The starting design was a 122-residue nanobody (VHH) against a DUF1233 family excisionase from Alkalinema sp. RU_4_3, or possibly one domain of that protein. All structures and binding effects described here were computed, and none was measured.

Target sequence: MNRDLMRGSEVRALLGISKKTLQRYRDDDWHEGIHYFKPKQQCYYNRPLIEDWIRNHGSDPAAHQRAMEAWLKANQTQKRSRG

Starting design: QVQLQESGGGLVQAGGSLRLSCAASGTSDRFLLMGWYRQAPGKEREFVATINILRDTYYADSVKGRFTISRDNAKNTVYLQMNSLKPEDTAVYYCAVTRRPRGSRGPEFEYWGQGTQVTVSS

Computed backbone of the complex, before any changes:
Amino acid sequence: MNRDLMRGSEVRALLGISKKTLQRYRDDDWHEGIHYFKPKQQCYYNRPLIEDWIRNHGSDPAAHQRAMEAWLKANQTQKRSRG
Amino acid sequence: QVQLQESGGGLVQAGGSLRLSCAASGTSDRFLLMGWYRQAPGKEREFVATINILRDTYYADSVKGRFTISRDNAKNTVYLQMNSLKPEDTAVYYCAVTRRPRGSRGPEFEYWGQGTQVTVSS
């Protein structure tokens, strides 16, 4: 398994959160195609960007924005669905 | 419904140590960010330290090297070990927690404790 992708149970263990809280992050805080992906309706999560979000979104949102942009640029030949 | 219970404040001589604790109840979720702030009389509340769920720590310059923040996720509790205390550390100390970051503007934390007094005599 790619260490950069997590399934929902791994995210919940990492963050100590319920399924309801995980859904709220997808709905309110995260962007499909960046923090998480739904290929064939299975949800996968971008570990490096979720960890960056935890570190930076509250204290340095510009840093997290730059991290998201860098990830998108590095992956532009593999465009993900946009929500 | 989330409740924060602070403890560990008190009176101590300069050069001494205190350990603050703040236990959160009313939720099974752990907090993405937990921290300590302080307010001296007549001054604005100021940042002291934070720790995130990944256990990265951040400190105000005035306390680096003297204070250590830590957390126990099983107890949903955050601690502040304060060493080499100075009279300038005298303040009411507040714990603060959030399940989601809100950005750099406005209130960062969802819940705040009532505060515990720390007094450092010279």

Residues are numbered sequentially along each chain, without an antibody numbering scheme. The binder met a largely helical surface with all three CDRs. In CDR1, D29 and R30 hydrogen-bonded to the target's G16–S18 loop, while L32 lay against the target's L15, Y25 and W53. In CDR2, N52, I53 and L54 gathered around the target's I54, and D56 formed a salt bridge with the target's R55. In CDR3, R99 hydrogen-bonded through its backbone to the target's Y25, R100 paired with the target's D28 and D29, and P101 rested on the target's W53 and H57. Both CDR3 arginines also lay near the like charge of the target's R24.

Each step was made on, and compared with, the best design so far, called the incumbent.

## Step 1: G103N

Taken alone, G103N was predicted to bind the target less tightly than the starting design, and it was dropped. The CDR3 glycine had only grazed the target's G58. The variant could not be placed with confidence, so no new contacts were available to explain the decline.

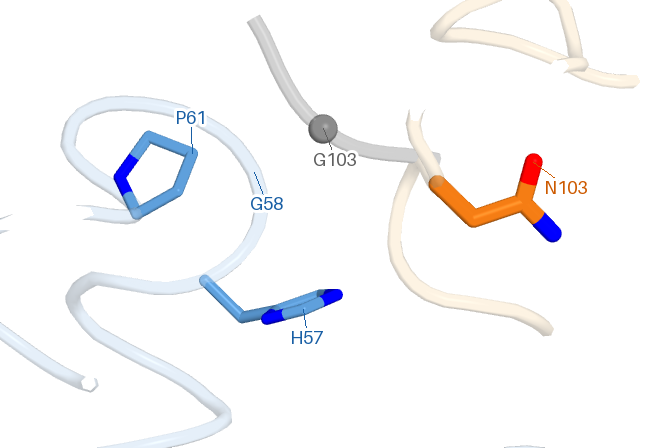
G103N laid onto the earlier design's pose near target H57, G58 and P61, with the old side chain gray, the new one orange and target residues blue. The close-ups each come from a single predicted structure, whose polar contacts are dashed; the discussion ignores those that don't recur across predictions.

## Step 2: L32I

Once L32I was introduced, the design became a tighter binder in the model and the new incumbent. Leucine had contacted the target's L15, Y25 and W53, whereas isoleucine contacted L15 and I54. The binder's P101 also gained a backbone hydrogen bond to the target's H57. Isoleucine is similarly hydrophobic but branches closer to the backbone, which may have let the binder settle better on this nonpolar patch.

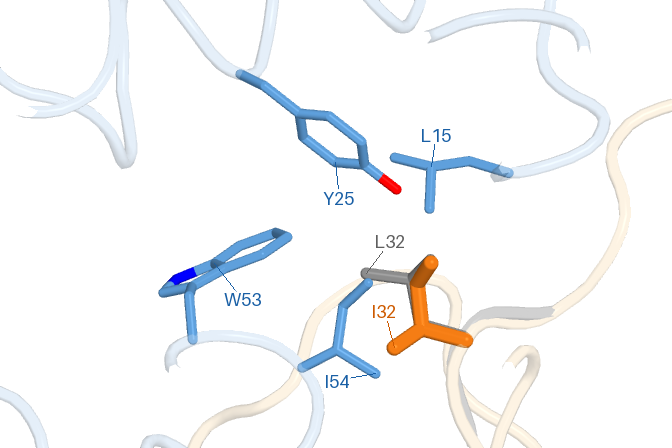
L32I with target L15, Y25, W53 and I54.

## Step 3: R30N

With R30N introduced, the predicted affinity rose, and the substitution was carried forward. Both residues lay against the target's G16 and made the same backbone-to-backbone hydrogen bond with it. That bond needs no long, charged side chain, but the unchanged contacts did not explain the gain.

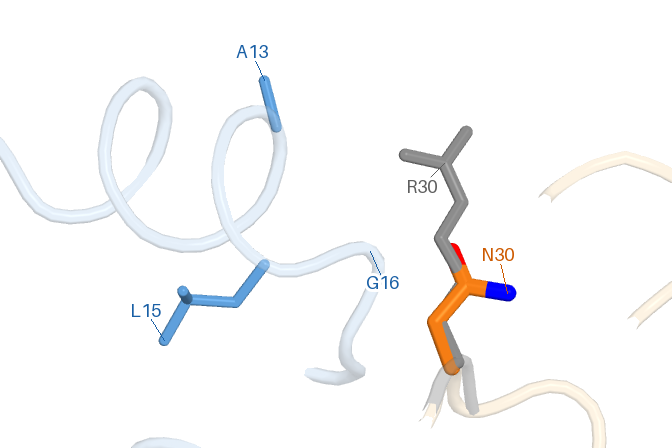
R30N with target A13, L15 and G16.

## Step 4: I53V, G103N and S104I

Under I53V, G103N and S104I together, the computed interaction was favoured, and all three entered the incumbent. The smaller V53 kept isoleucine's contacts with the target's L15 and I54. In CDR3, G103 and S104 had only brushed the target around G58. Now N103 lay against the target's S59, and I104 hydrogen-bonded to it through the backbone.

In exchange, the binder's I32 lost contact with the target's L15, and P101 lost its backbone hydrogen bonds to the target's H57 and G58. The new hold on S59 may have outweighed these losses, although this step could not credit any single substitution.

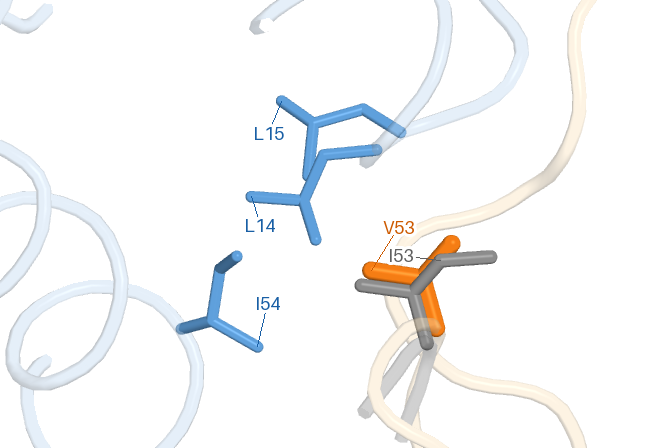
I53V with target L14, L15 and I54.

## Step 5: S28T

On its own, the S28T variant was expected to bind about as tightly as the incumbent, and it was not kept. Serine and threonine both only skimmed the target's G16, so the added methyl group probably had little to engage.

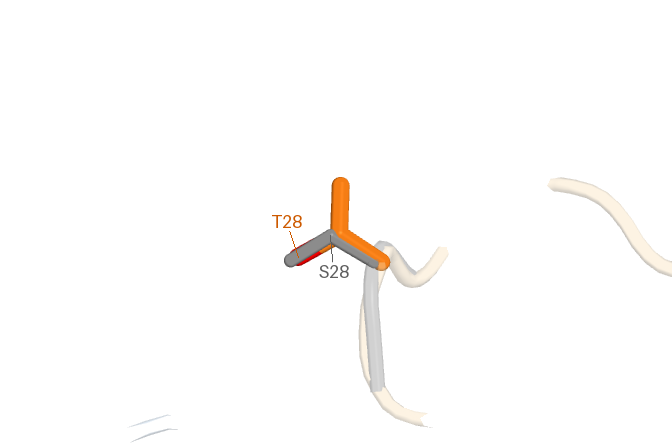
S28T, with no target residue close enough to be drawn.

## Step 6: R99N, R100W and N103Y

Once R99N, R100W and N103Y were introduced, the design became a much weaker predicted binder, and the incumbent stood. N99 retained the backbone hydrogen bond to the target's Y25. W100 gave up the salt bridge with the target's D29 and lay across the target's W53, I54, H57 and G58. Y103 left the target's S59 to contact and hydrogen-bond with H57.

The pose shifted, the binder's P101 lost the target's W53 and H57, and I104 lost its bond to the target's S59. The aromatic rings may have displaced a better arrangement, but the three effects were not separable.

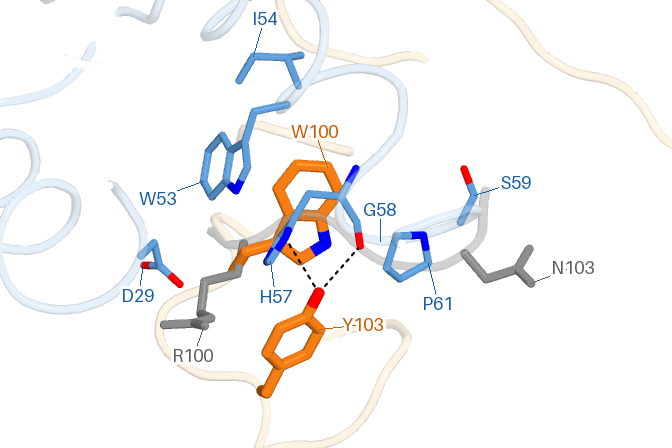
R100W and N103Y with target D29, W53, I54, H57, G58, S59 and P61.

## Step 7: R105Y

With R105Y introduced, the modelled affinity held roughly steady, and the incumbent was retained. Neither residue at this CDR3 position made a stable contact with the target, consistent with its indifference to exchanging a charge for an aromatic ring.

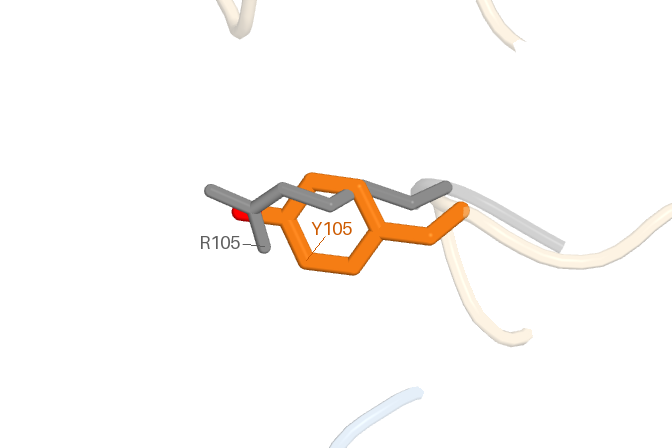
R105Y, with no target residue near enough to be shown.

## Step 8: R55G

Under R55G, the predicted interaction was essentially unaffected, and the substitution was set aside. The binder's R55 lay between two contacting CDR2 residues but had no persistent target partner itself. Glycine had none either, so the side chain appeared dispensable for binding.

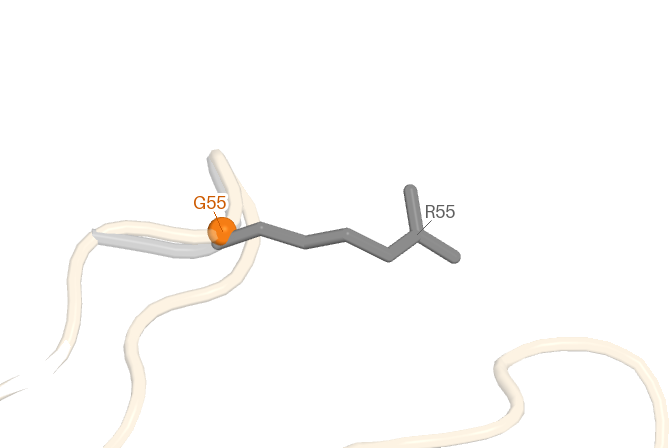
Binder substitution R55G, with no target residue within drawing range.

## Step 9: D56N

By itself, D56N was predicted to bind far less tightly than the incumbent and was discarded. Asparagine still touched the target's R55 but, being neutral, could not form the salt bridge. The binder's L54 also lost that arginine, and N103 and I104 lost the target's S59. A new hydrogen bond from the binder's N30 to the backbone of the target's L15 did not compensate. Because aspartate and asparagine are nearly the same shape, the charge was probably what mattered.

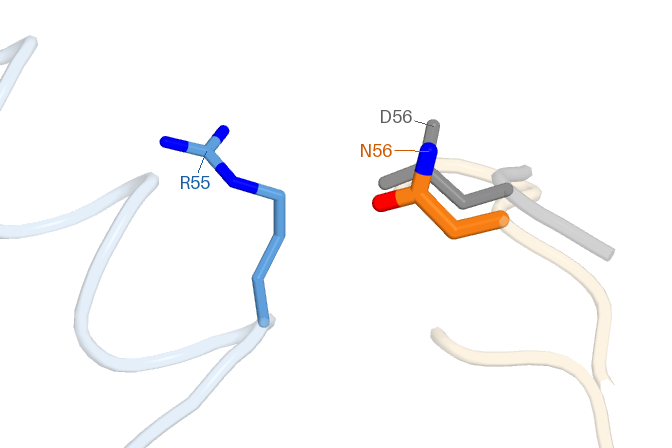
D56N with target R55.

## Step 10: L54V

Once L54V was introduced, the design became a weaker binder by computation, and leucine was retained. The binder's L54 had spanned the target's L14, E51, I54 and R55, but valine reached only L14 and I54. Although the binder's I32 picked up the target's W53, the shorter side chain apparently left this site underfilled.

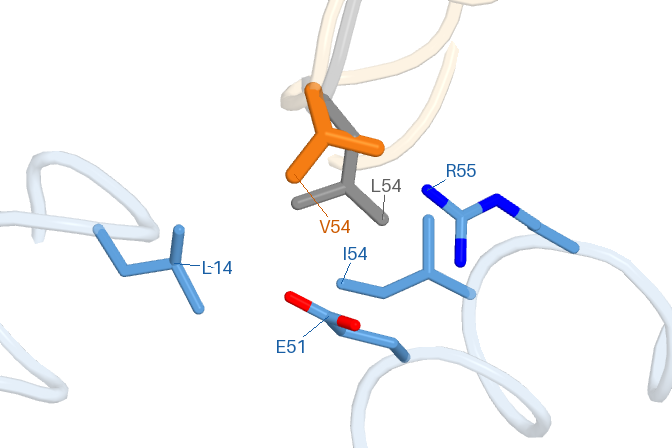
Binder substitution L54V with target L14, E51, I54 and R55.

## Step 11: R100A

With R100A introduced, the predicted affinity fell, and the incumbent stayed. Arginine had formed a salt bridge with the target's D29, while alanine made only glancing contact with the target's R24, D29 and W53. The ion pair therefore seemed worth having despite the positive R24 nearby.

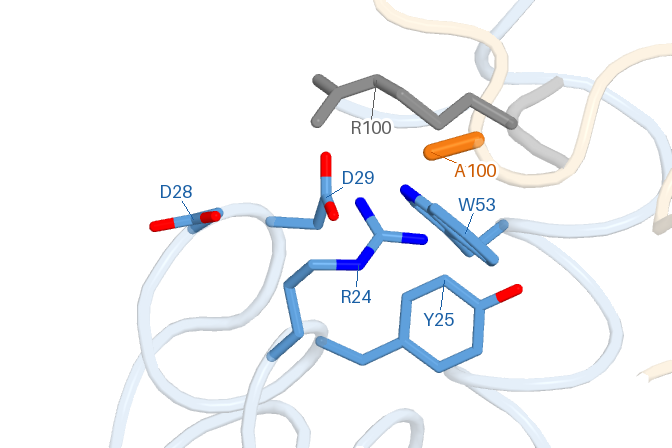
R100A with target R24, Y25, D28, D29 and W53.

## Step 12: I32S, Y58Q and P101Y

Under I32S, Y58Q and P101Y, the modelled interaction was strongly disfavoured, and none was kept. I32 had lain against the target's Y25 and I54, and P101 against the target's W53 and H57, while Y58 had no lasting contact. The variant had no reliable pose. A small polar serine on a hydrophobic patch and a bulky tyrosine in place of a rigid proline were both plausible causes, but neither was isolated.

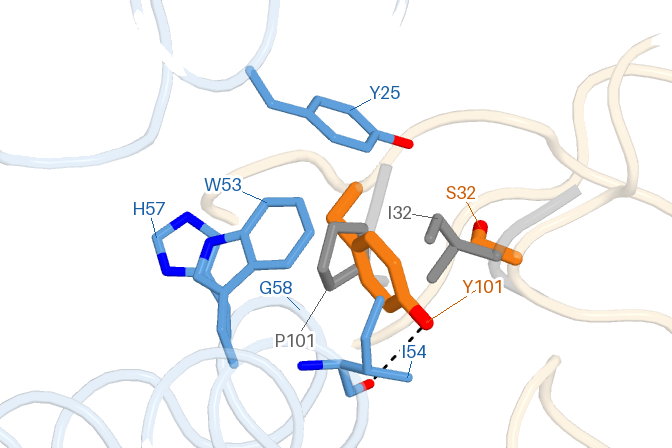
P101Y and I32S with target Y25, W53, I54, H57 and G58.

## Step 13: L54Y

Taken alone, L54Y was expected to bind much less tightly than the incumbent and was rejected. Leucine had fitted among the target's L14, E51, I54 and R55, and the tyrosine variant could not be positioned confidently. Together with L54V, this suggested a site of limited size, which valine underfilled and tyrosine may have crowded.

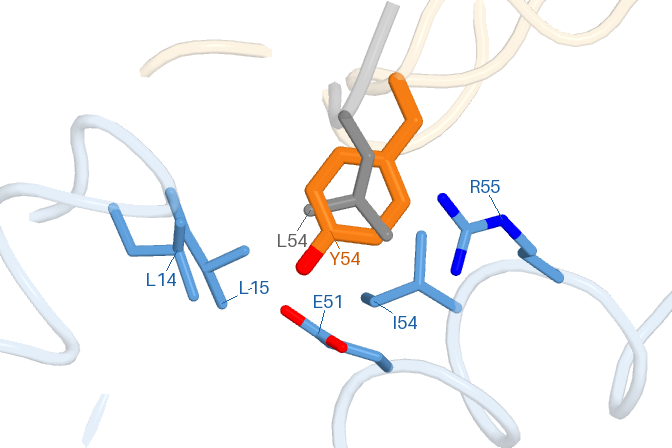
Binder substitution L54Y with target L14, L15, E51, I54 and R55.

## Step 14: N103G

Once the reversion N103G was introduced, the design became a weaker predicted binder, so asparagine stayed. Glycine only brushed the target's H57, G58 and P61, and both N103's contact and I104's hydrogen bond with the target's S59 disappeared. The binder's I32 regained the target's L15 and W53, and P101 its bond to the target's H57, without making up the difference.

Asparagine thus helped here after hurting in step 1. Its value apparently depended on the intervening substitutions, perhaps the adjacent S104I.

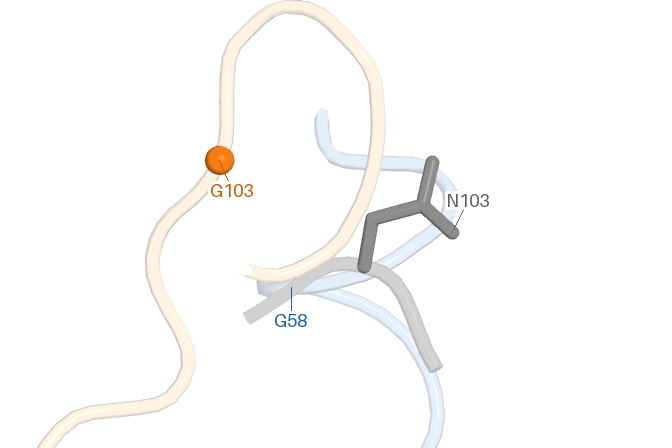
N103G near target G58, with the old binder laid onto the new pose.

## Step 15: D29E, R99Y and P101I

With D29E, R99Y and P101I introduced, the computed affinity fell, and the incumbent remained. The binder's E29 kept the hydrogen bonds to the target's S18 and T21 and the contact with I17, but no longer packed against T21. Y99 preserved the backbone bond to the target's Y25, and I101 added the target's I54 to proline's contacts.

The binder's N30, N52 and Y58 gained hydrogen bonds to the target backbone. However, R100 lost its salt bridge, L54 lost the target's R55, and N103 lost the target's S59. These losses may have dominated, although no one substitution could be blamed.

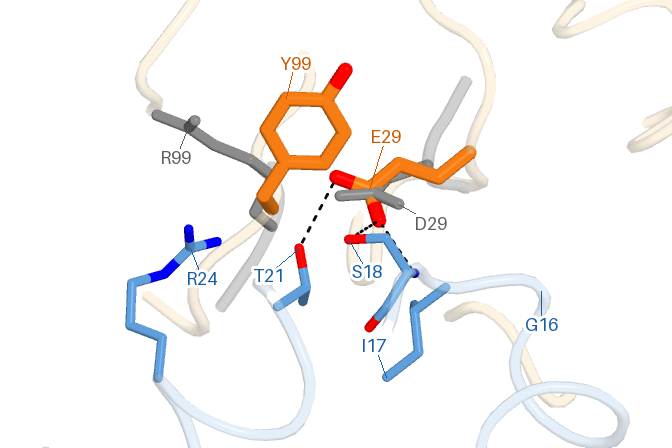
Binder substitutions D29E and R99Y with target G16, I17, S18, T21 and R24.

## Step 16: V53I, R100Y and N103T

Under V53I, R100Y and N103T, the predicted interaction was heavily disfavoured, and the set was dropped. I53 made the same contacts as valine. Y100 traded the salt bridge with the target's D29 for packing against the target's R24 and Y25 and a hydrogen bond to R24. T103 only grazed the target's G58 and S59. The binder's D29 also lost its packing on the target's T21, P101 lost the target's H57, and I104 lost its bond to the target's S59. The decline agreed with steps 11 and 14, although the individual contributions were unresolved.

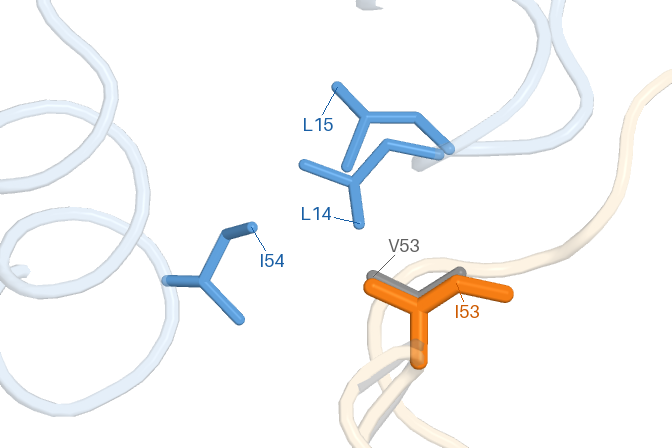
V53I with target L14, L15 and I54.

## The resulting design

The best design was that of step 4, carrying R30N, L32I, I53V, G103N and S104I. It was predicted to bind far better than the starting design, with moderate confidence in the modelled interface.

Final design: QVQLQESGGGLVQAGGSLRLSCAASGTSDNFILMGWYRQAPGKEREFVATINVLRDTYYADSVKGRFTISRDNAKNTVYLQMNSLKPEDTAVYYCAVTRRPRNIRGPEFEYWGQGTQVTVSS

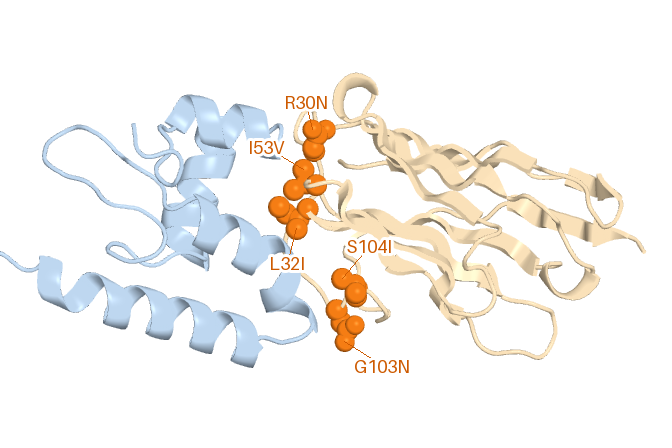
The whole final complex, with the target pale blue, the binder pale orange and side chains that differ from the start as orange spheres.

## What the target wanted

The predictions favoured medium-sized aliphatic side chains on the target's hydrophobic patch around L14, L15, Y25 and I54. Isoleucine suited binder position 32, valine served at 53, and leucine did better at 54 than either valine or tyrosine. They also favoured two salt bridges, from binder D56 to target R55 and from binder R100 to target D29.

Around this core, the binder's D29 and N30 held the target's G16–S18 loop, R99 bonded through its backbone to the target's Y25, and P101 covered the target's W53 and H57. N103 and the backbone of I104 engaged the target's S59, although asparagine was favoured only in the later background. Binder positions 28, 55 and 105 were indifferent to the substitutions tried.

The predictions argued against removing either bridging charge or resizing the binder's L54. Aromatic residues at binder positions 100, 101 and 103 also appeared only in designs predicted to be much weaker, though always alongside other substitutions.